The binder, a 72-residue minibinder, covers a surface of helices and flanking loops on the DUF4240 domain-containing protein from Cellulomonas composti. All structures and binding effects here are computed, and none is measured.

Target: MTLDSEPPATLADFLPQFREYLGMYVPRCTYLSVCAFVAGYRWGAKDDTLGDFSEWMSERVATRPELGWPWLVLCELYPADELPDPVAFTDEQDAQAIEVLFGLLFDYYGISESTH

Starting binder: SSDEAFAEEVAEIVRRVARAGGFSREQVRDVFNTVGAFLREFYFGDRPPLLSEEAVEELDALLEEEKRRILQ

The predicted pose of the binder on its target:
């Protein structure tokens, strides 16, 4: 198994395992828990591999560039002027937002999704 | 209470981040500050200054207690 004890050096290295085994890594599979995990891991690892994800998202979502990246990710799912409060997400809203977040993180870090 | 649940959520996320990354105690302090600030923004960032000073002090005390327990 690839769950050996050696910790990954960067968030980019960890992301595929994080996505695969999400429920082992977050206490609740909510959008905010996943975002908080990503933020904490990136700072703990001092991961600056592709620059600032927040800045990358601002260029992608040009209509509301002042928003922090967790809100900018939600702009992929909701109108930018009608963003729902992620604290109050249903399970379905959480699952959708998490899926979008991982897709964007994989794009940001240049990670190819494995098909094998 | 919701403040206690919030503080416990911050602490649990920090523990899981630290375990996943194998971070040292010094790194965990940075992780805690980041996760705490991140979640506080979403849970309390839109709160007007109408929060009583007691409520703010209680939340801060809960967060400091959890931080101390994590850094032991």
């Amino acid at each position: 198994m690839t769950l050996d004890s050696e910790p990954p050096a960067t968030l980019a290295d960890f992301l595929p395992q994080f996505r695969e085994y999400l429920g082992m890594y977050v206490p609740r599979c909510t959008y905010l828990s996943v975002c908080a995990f990503v933020a904490g891991y990136r700072w703990g690892a001092k991961d600056d591999t592709l620059g600032d994800f927040s800045e990358w998202m601002s260029e992608r979502v040009a209509t509301r560039p002042e928003l922090g990246w967790p809100w900018l990710v939600l702009c992929e799912l909701y109108p930018a002027d009608e963003l729902p409060d992620p604290v109050a997400f249903t399970d379905e809203q959480d699952a959708q937002a998490i899926e979008v977040l991982f897709g964007l993180l994989f794009d940001y870090y240049g990670i190819s999704e494995s098909t094998h | 209470s919701s403040d206690e649940a919030f503080a416990e959520e911050v602490a649990e996320i920090v523990r899981r981040v630290a375990r996943a990354g194998g971070f040292s105690r010094e790194q965990v302090r940075d992780v805690f500050n980041t996760v705490g600030a991140f979640l506080r923004e979403f849970y309390f960032g839109d709160r007007p200054p109408l929060l009583s000073e007691e409520a703010v002090e209680e939340l801060d005390a809960l967060l400091e207690e959890e931080k101390r327990r994590i850094l032991q």

Each step alters the template, the best design so far. Substituted residues always belong to the binder, and the residues they touch belong to the target.

Problem. S2P and A5E alter the first helix and G45A a loop, all at positions without steady target contact. Is the variant predicted to hold on as well as before?

Solution. No, it holds on less well. The new residues make no steady contact either, so contacts do not explain the loss.

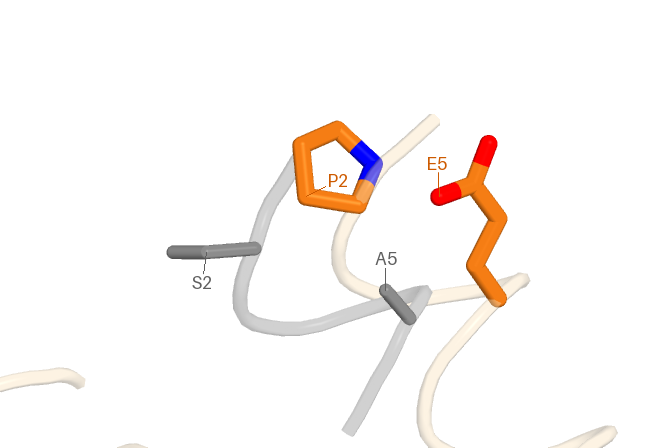
S2P and A5E, with no target residue near enough to draw; close-ups show old side chains gray, new ones orange and target residues blue. Here and below, any dashes link polar atoms that lie close in one sampled model; the text follows the consensus of the predictions, so the two can differ.

Problem. F38L replaces a second-helix ring resting on target C35, A36 and P70, while D3L and K67A lie off the interface. Is the variant expected to bind worse?

Solution. No, better, and it becomes the template. L38 touches only A36, and L3 and A67 make no steady contact. The contacts leave the gain unexplained, and no single substitution can claim it.

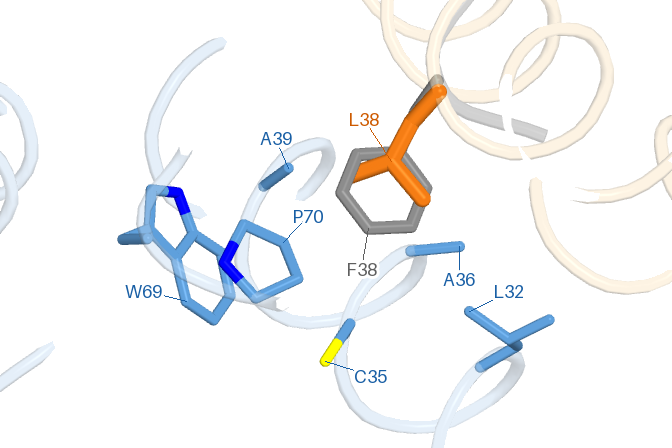
F38L beside target C35, A36 and P70.

Problem. E9 pairs with target R28 and hydrogen-bonds to S33, and R16 bonds to the backbone of M24 and V26. L38 touches A36, and F42 rests on L32, P70, W71 and P86. Classify the predicted effect of E9L, R16E, L38V and F42I on binding.

Solution. Greatly decreased. I42 keeps the ring's partners, but V38 only grazes the target and binder E12 and I13 leave target P27. Neither L9 nor E16 keeps the old polar bonds, a likely cost.

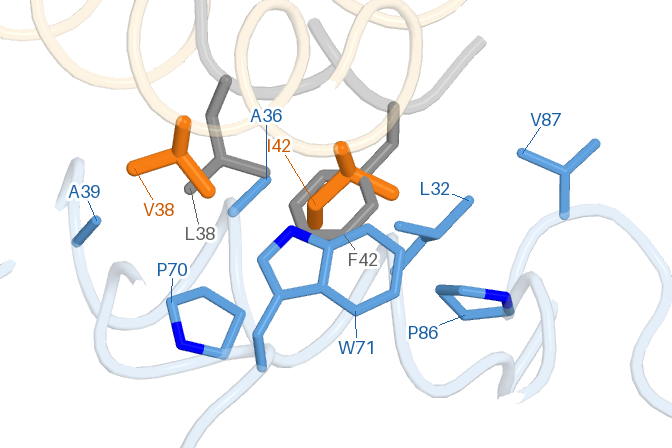
F42I and L38V near target L32, A36, P70 and W71.

Problem. In the first helix, E9 pairs with target R28, A20 sits against F14, Y25 and Y41, and G21 grazes P8 and Y41. How should the E9S, A20L, G21I variant rank against the template in predicted binding?

Solution. Far below it. S9 loses the salt bridge, L20 leaves Y41, and I21 presses on P8 and Y41. The binder shifts, suggesting too little room for the added bulk.

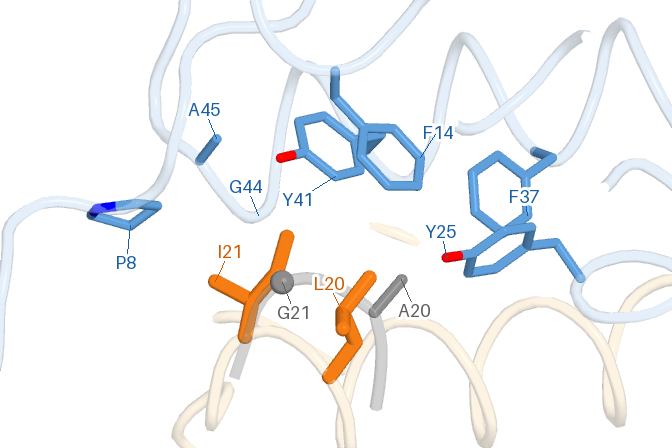
A20L and G21I among target P8, F14, Y25 and Y41.

Problem. R19 has no steady partner, Q27 bonds to the backbone of target G44, and F42 covers L32, P70, W71 and P86. True or false: the R19A, Q27R, F42A variant is predicted to outperform the template.

Solution. False, the two roughly tie. A42 keeps only L32 and W71. R27 retains the bond and lies against G44 and K46, and binder T34 gains a bond to target W43, perhaps offsetting the lost ring.

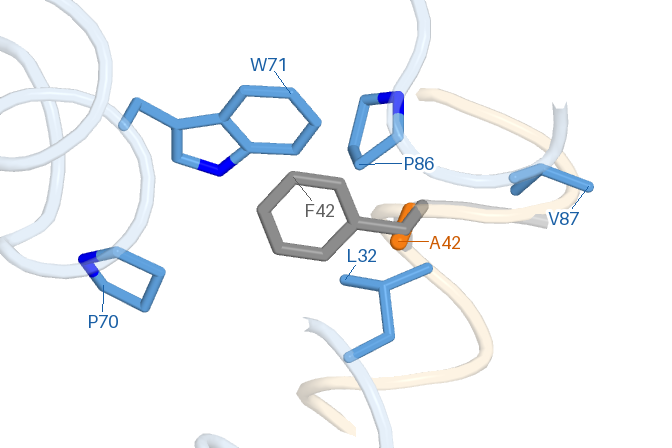
F42A facing target L32, P70, W71 and P86.

Problem. R16 and Q27 both bond to target backbone, and F42 lies on the patch around W71. What do R16M, Q27N and F42Y do to predicted affinity?

Solution. They lower it sharply. Y42 adds a hydrogen bond to W71, but M16 cannot donate arginine's bonds and the shorter N27 loses its own. Binder E9 also parts from target R28. These polar losses probably outweigh the gain.

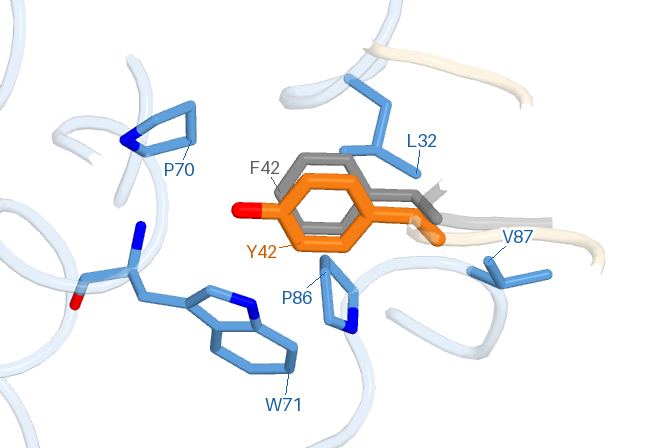
F42Y beside target P70, W71 and P86.

Problem. E9 bonds to target R28 and S33, R19 has no steady partner, and L38 touches A36. With E9Q, R19L and L38E, does the modelled binder hold on as well?

Solution. No, less well. Neutral Q9 cannot form the salt bridge, and E38 puts a charge against nonpolar A39. Either could be responsible.

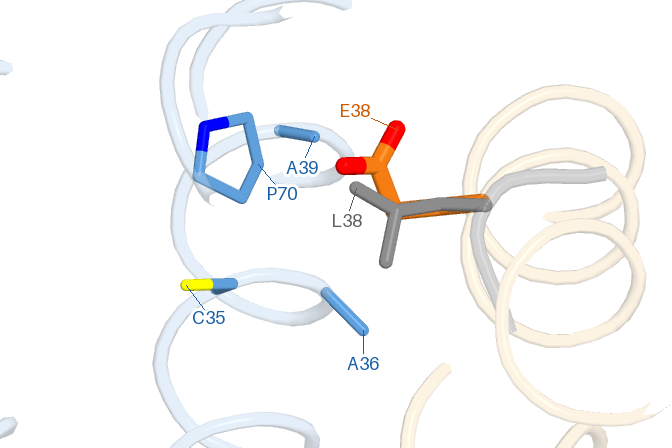
L38E near target A36 and A39.

Problem. Along the second helix, Q27 bonds to target G44, T34 touches A39, and L38 touches A36. Is the Q27R, T34E, L38F variant predicted to bind worse?

Solution. No, about equally, so the template stays. R27 reaches K46, E34 bonds to W43, F38 regains C35 and P70, and binder D30 pairs with target K46. These extra contacts bring no clear benefit.

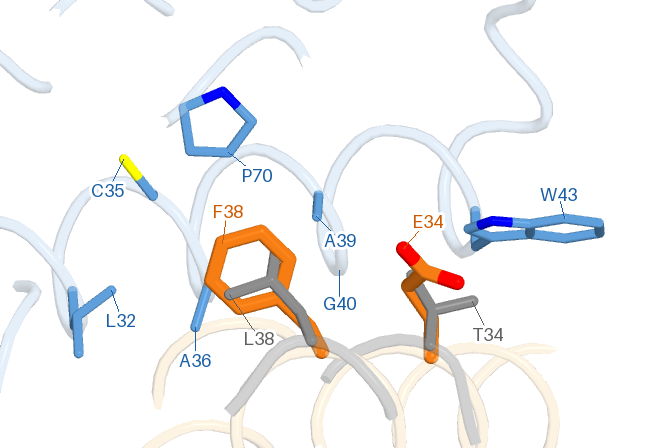
L38F and T34E along target C35, A36, A39 and W43.

Problem. R19E, P48G and L51P change one helix residue and two loop residues, none in steady contact. Classify their predicted effect on binding.

Solution. Decreased. The replacements remain out of contact, while binder D30 leaves target W43. Altered charge or loop shape may matter, but the contacts say little.

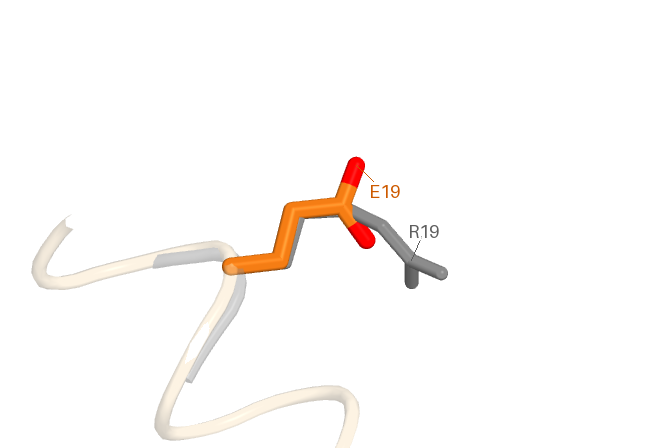
R19E, with no target residue near enough to draw.

Problem. Q27 bonds to target G44 and T34 touches A39, while G36 and P48 lack steady partners. Where should the Q27R, T34E, G36A, P48G variant rank in predicted binding?

Solution. Above the template, which it replaces. E34 bonds to W43, and R27 lies against G44 and K46 despite the latter's like charge. Binder R47 now rests on target W71 and bonds to the backbone of L83. Alanine may steady the helix and glycine may free the loop, though neither is tested alone.

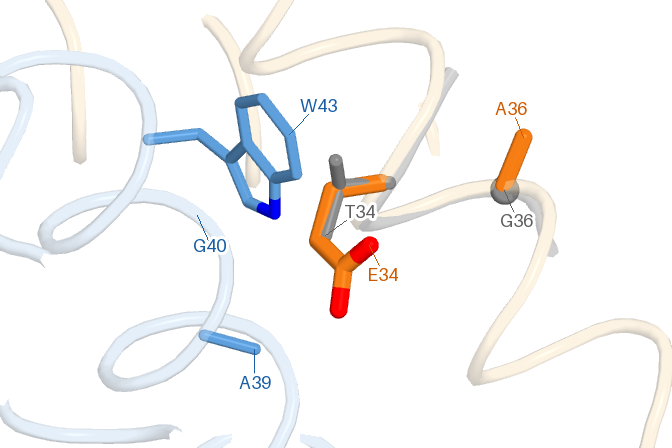
T34E and G36A near target A39, G40 and W43.

Problem. E34 bonds to target W43, V35 sits on A36, and R47 holds W71 and L83. True or false: E34L, V35F and R47K together are predicted to outperform the template.

Solution. False, they fall far short, and no reliable bound arrangement emerges. A ring at 35 may be too large against A36, and leucine cannot keep the W43 bond.

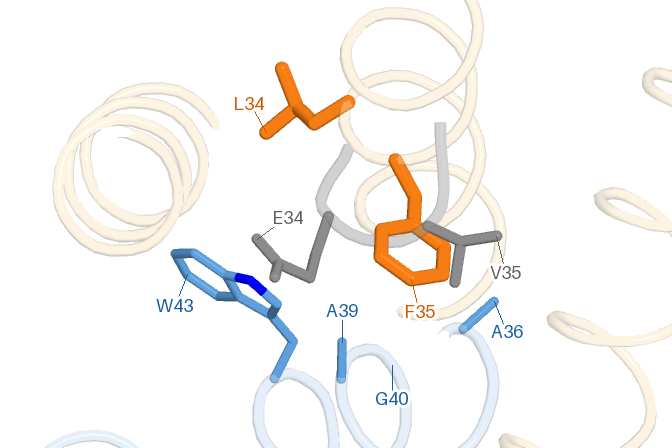
V35F and E34L near target A36, A39 and W43.

Problem. R27 touches target G44 and K46, L39 touches L32 and A36, and R47 holds W71 and L83. What do R27Q, L39F and R47S do to computed affinity?

Solution. They lower it. Q27 keeps the G44 bond but leaves K46, and F39 keeps both partners. Short S47 loses its contacts altogether, a plausible cause.

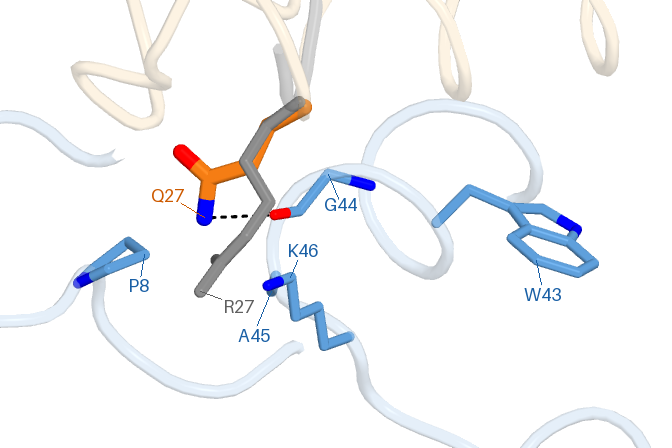
R27Q beside target G44 and K46.

Problem. V17 sits on target F37, G40 and Y41, G21 grazes P8 and Y41, L38 touches A36, and L39 touches L32 and A36. Is the V17A, G21L, L38H, L39F variant expected to hold on as well?

Solution. No, far less well, and its placement is uncertain. Shrinking 17 while enlarging 21 may spoil the fit around Y41.

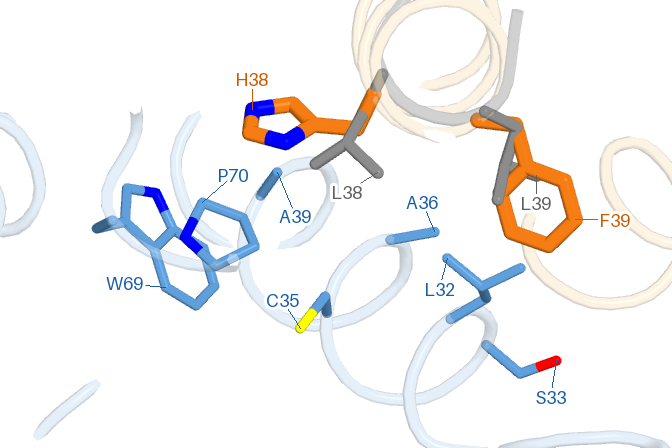
L38H and L39F near target L32, C35 and A36.

Problem. E9 pairs with target R28, R27 bonds to G44, and L38 touches A36. Are E9P, R27K and L38F predicted to make binding worse?

Solution. Yes, far worse. F38 spreads over C35, A36, A39 and P70, but the salt bridge and the G44 bond both disappear. Proline may also distort the first helix.

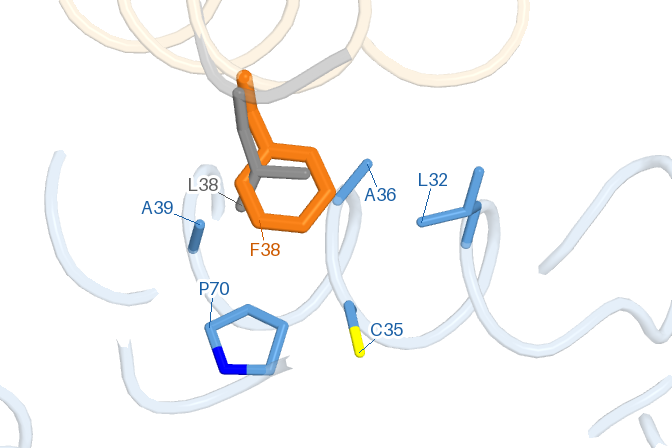
L38F against target C35, A36, A39 and P70.

Problem. R16 bonds to target V26, while V17, L38 and F42 cover nonpolar ground including F37, A36 and W71. Classify the predicted effect of R16K, V17E, L38K and F42R on binding.

Solution. Greatly decreased, with no dependable model of the complex. Burying three new charges on nonpolar surface is probably too costly.

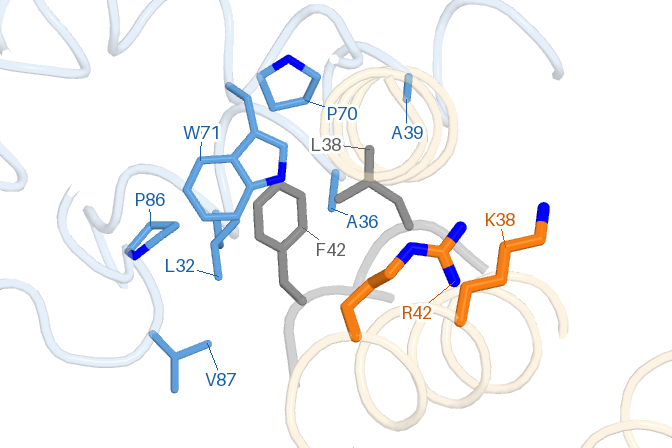
F42R and L38K, overlaid on the template's pose, near target L32, A36 and W71.

Problem. R16 bonds to target V26, loop residue F23 touches P8, Y41, G44 and A45, and R47 holds W71 and L83. How should the R16K, F23I, R47F variant rank in predicted binding?

Solution. Below the template. I23 keeps only G44, and F47 rests on W71 and D85. Both arginines' backbone bonds vanish, which likely compounds the lost packing.

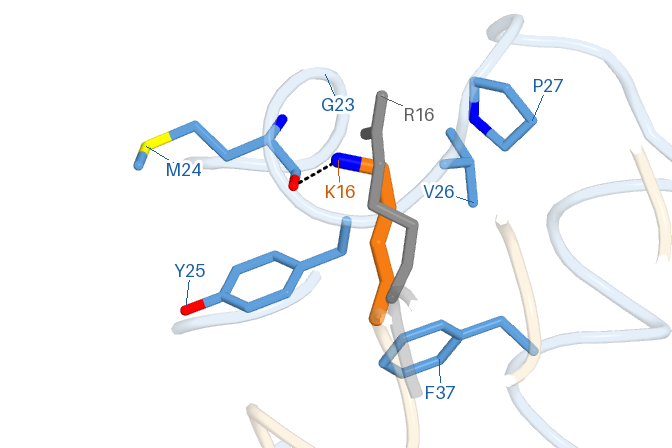
R16K beside target Y25, V26 and P27.

Problem. E34 bonds to target W43, L38 touches A36, and F42 covers L32, P70, W71 and P86. True or false: the E34M, L38G, F42L variant is predicted to outperform the template.

Solution. False, it underperforms. M34 touches W43 without bonding, G38 loses contact, and L42 leaves P86. Glycine may also loosen the helix.

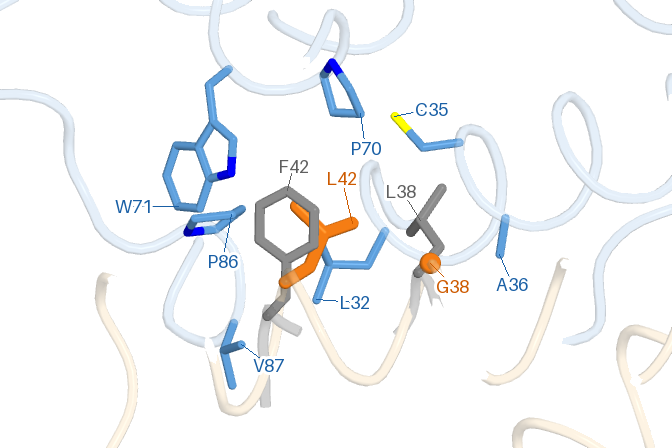
F42L and L38G near target A36, P70 and P86.

Problem. I13 touches target P27, S33 and A36, D30 touches W43, F42 lies by W71, and R47 holds W71 and L83. What do I13Q, D30V, F42W and R47V do to predicted affinity?

Solution. They lower it. The first three keep their partners, and Q13 adds a bond to the S33 backbone. However, V47 loses contact and binder R27 loses its G44 bond, which may outweigh that gain.

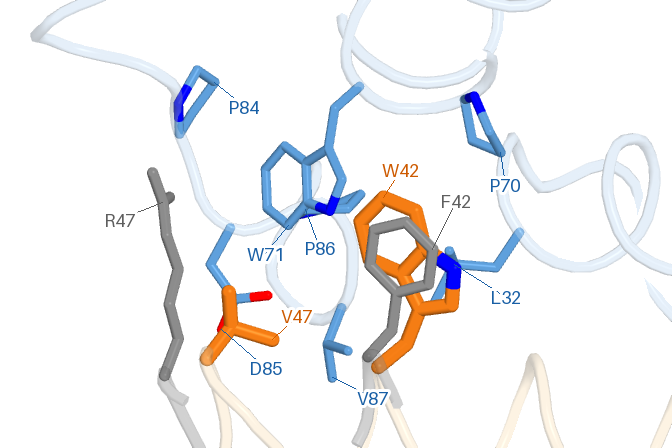
F42W and R47V near target P70, W71 and P86.

The best design carries D3L, Q27R, T34E, G36A, F38L, P48G and K67A. It is predicted to bind far better than the start, with a confidently modelled interface.

Final binder: SSLEAFAEEVAEIVRRVARAGGFSRERVRDVFNEVAALLREFYFGDRGPLLSEEAVEELDALLEEEARRILQ

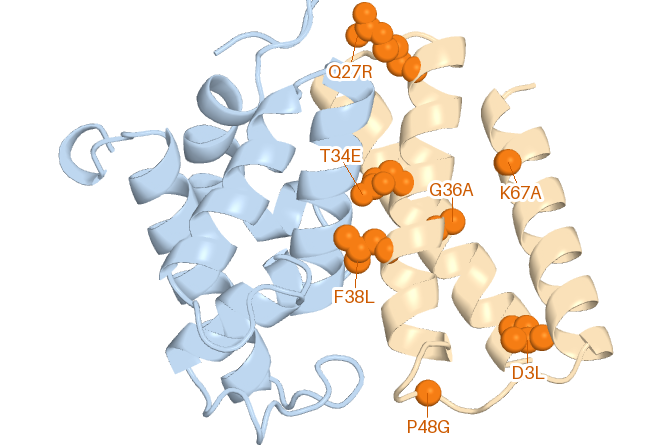
The final complex, with the target pale blue, the binder pale orange and side chains that differ from the start as orange spheres.

The predictions favor a nonpolar center: binder I13, V17, V35, L38 and L39 over target L32, A36, F37 and Y41. Small residues suit 20 and 21, and a ring suits 23. Position 42 seems more forgiving, since alanine there appears in a tie.

Around that center, they favor glutamate at 9 for target R28, arginine at 16 and 47 for the backbone of V26 and L83, and glutamate at 34 for W43. Arginine or glutamine at 27 can bond to G44. Every variant replacing E9, R16 or R47 fares worse, although always alongside other substitutions. The predictions argue against breaking these polar links, burying charge in the center, adding bulk at 20, 21 or 35, and putting proline in the first helix.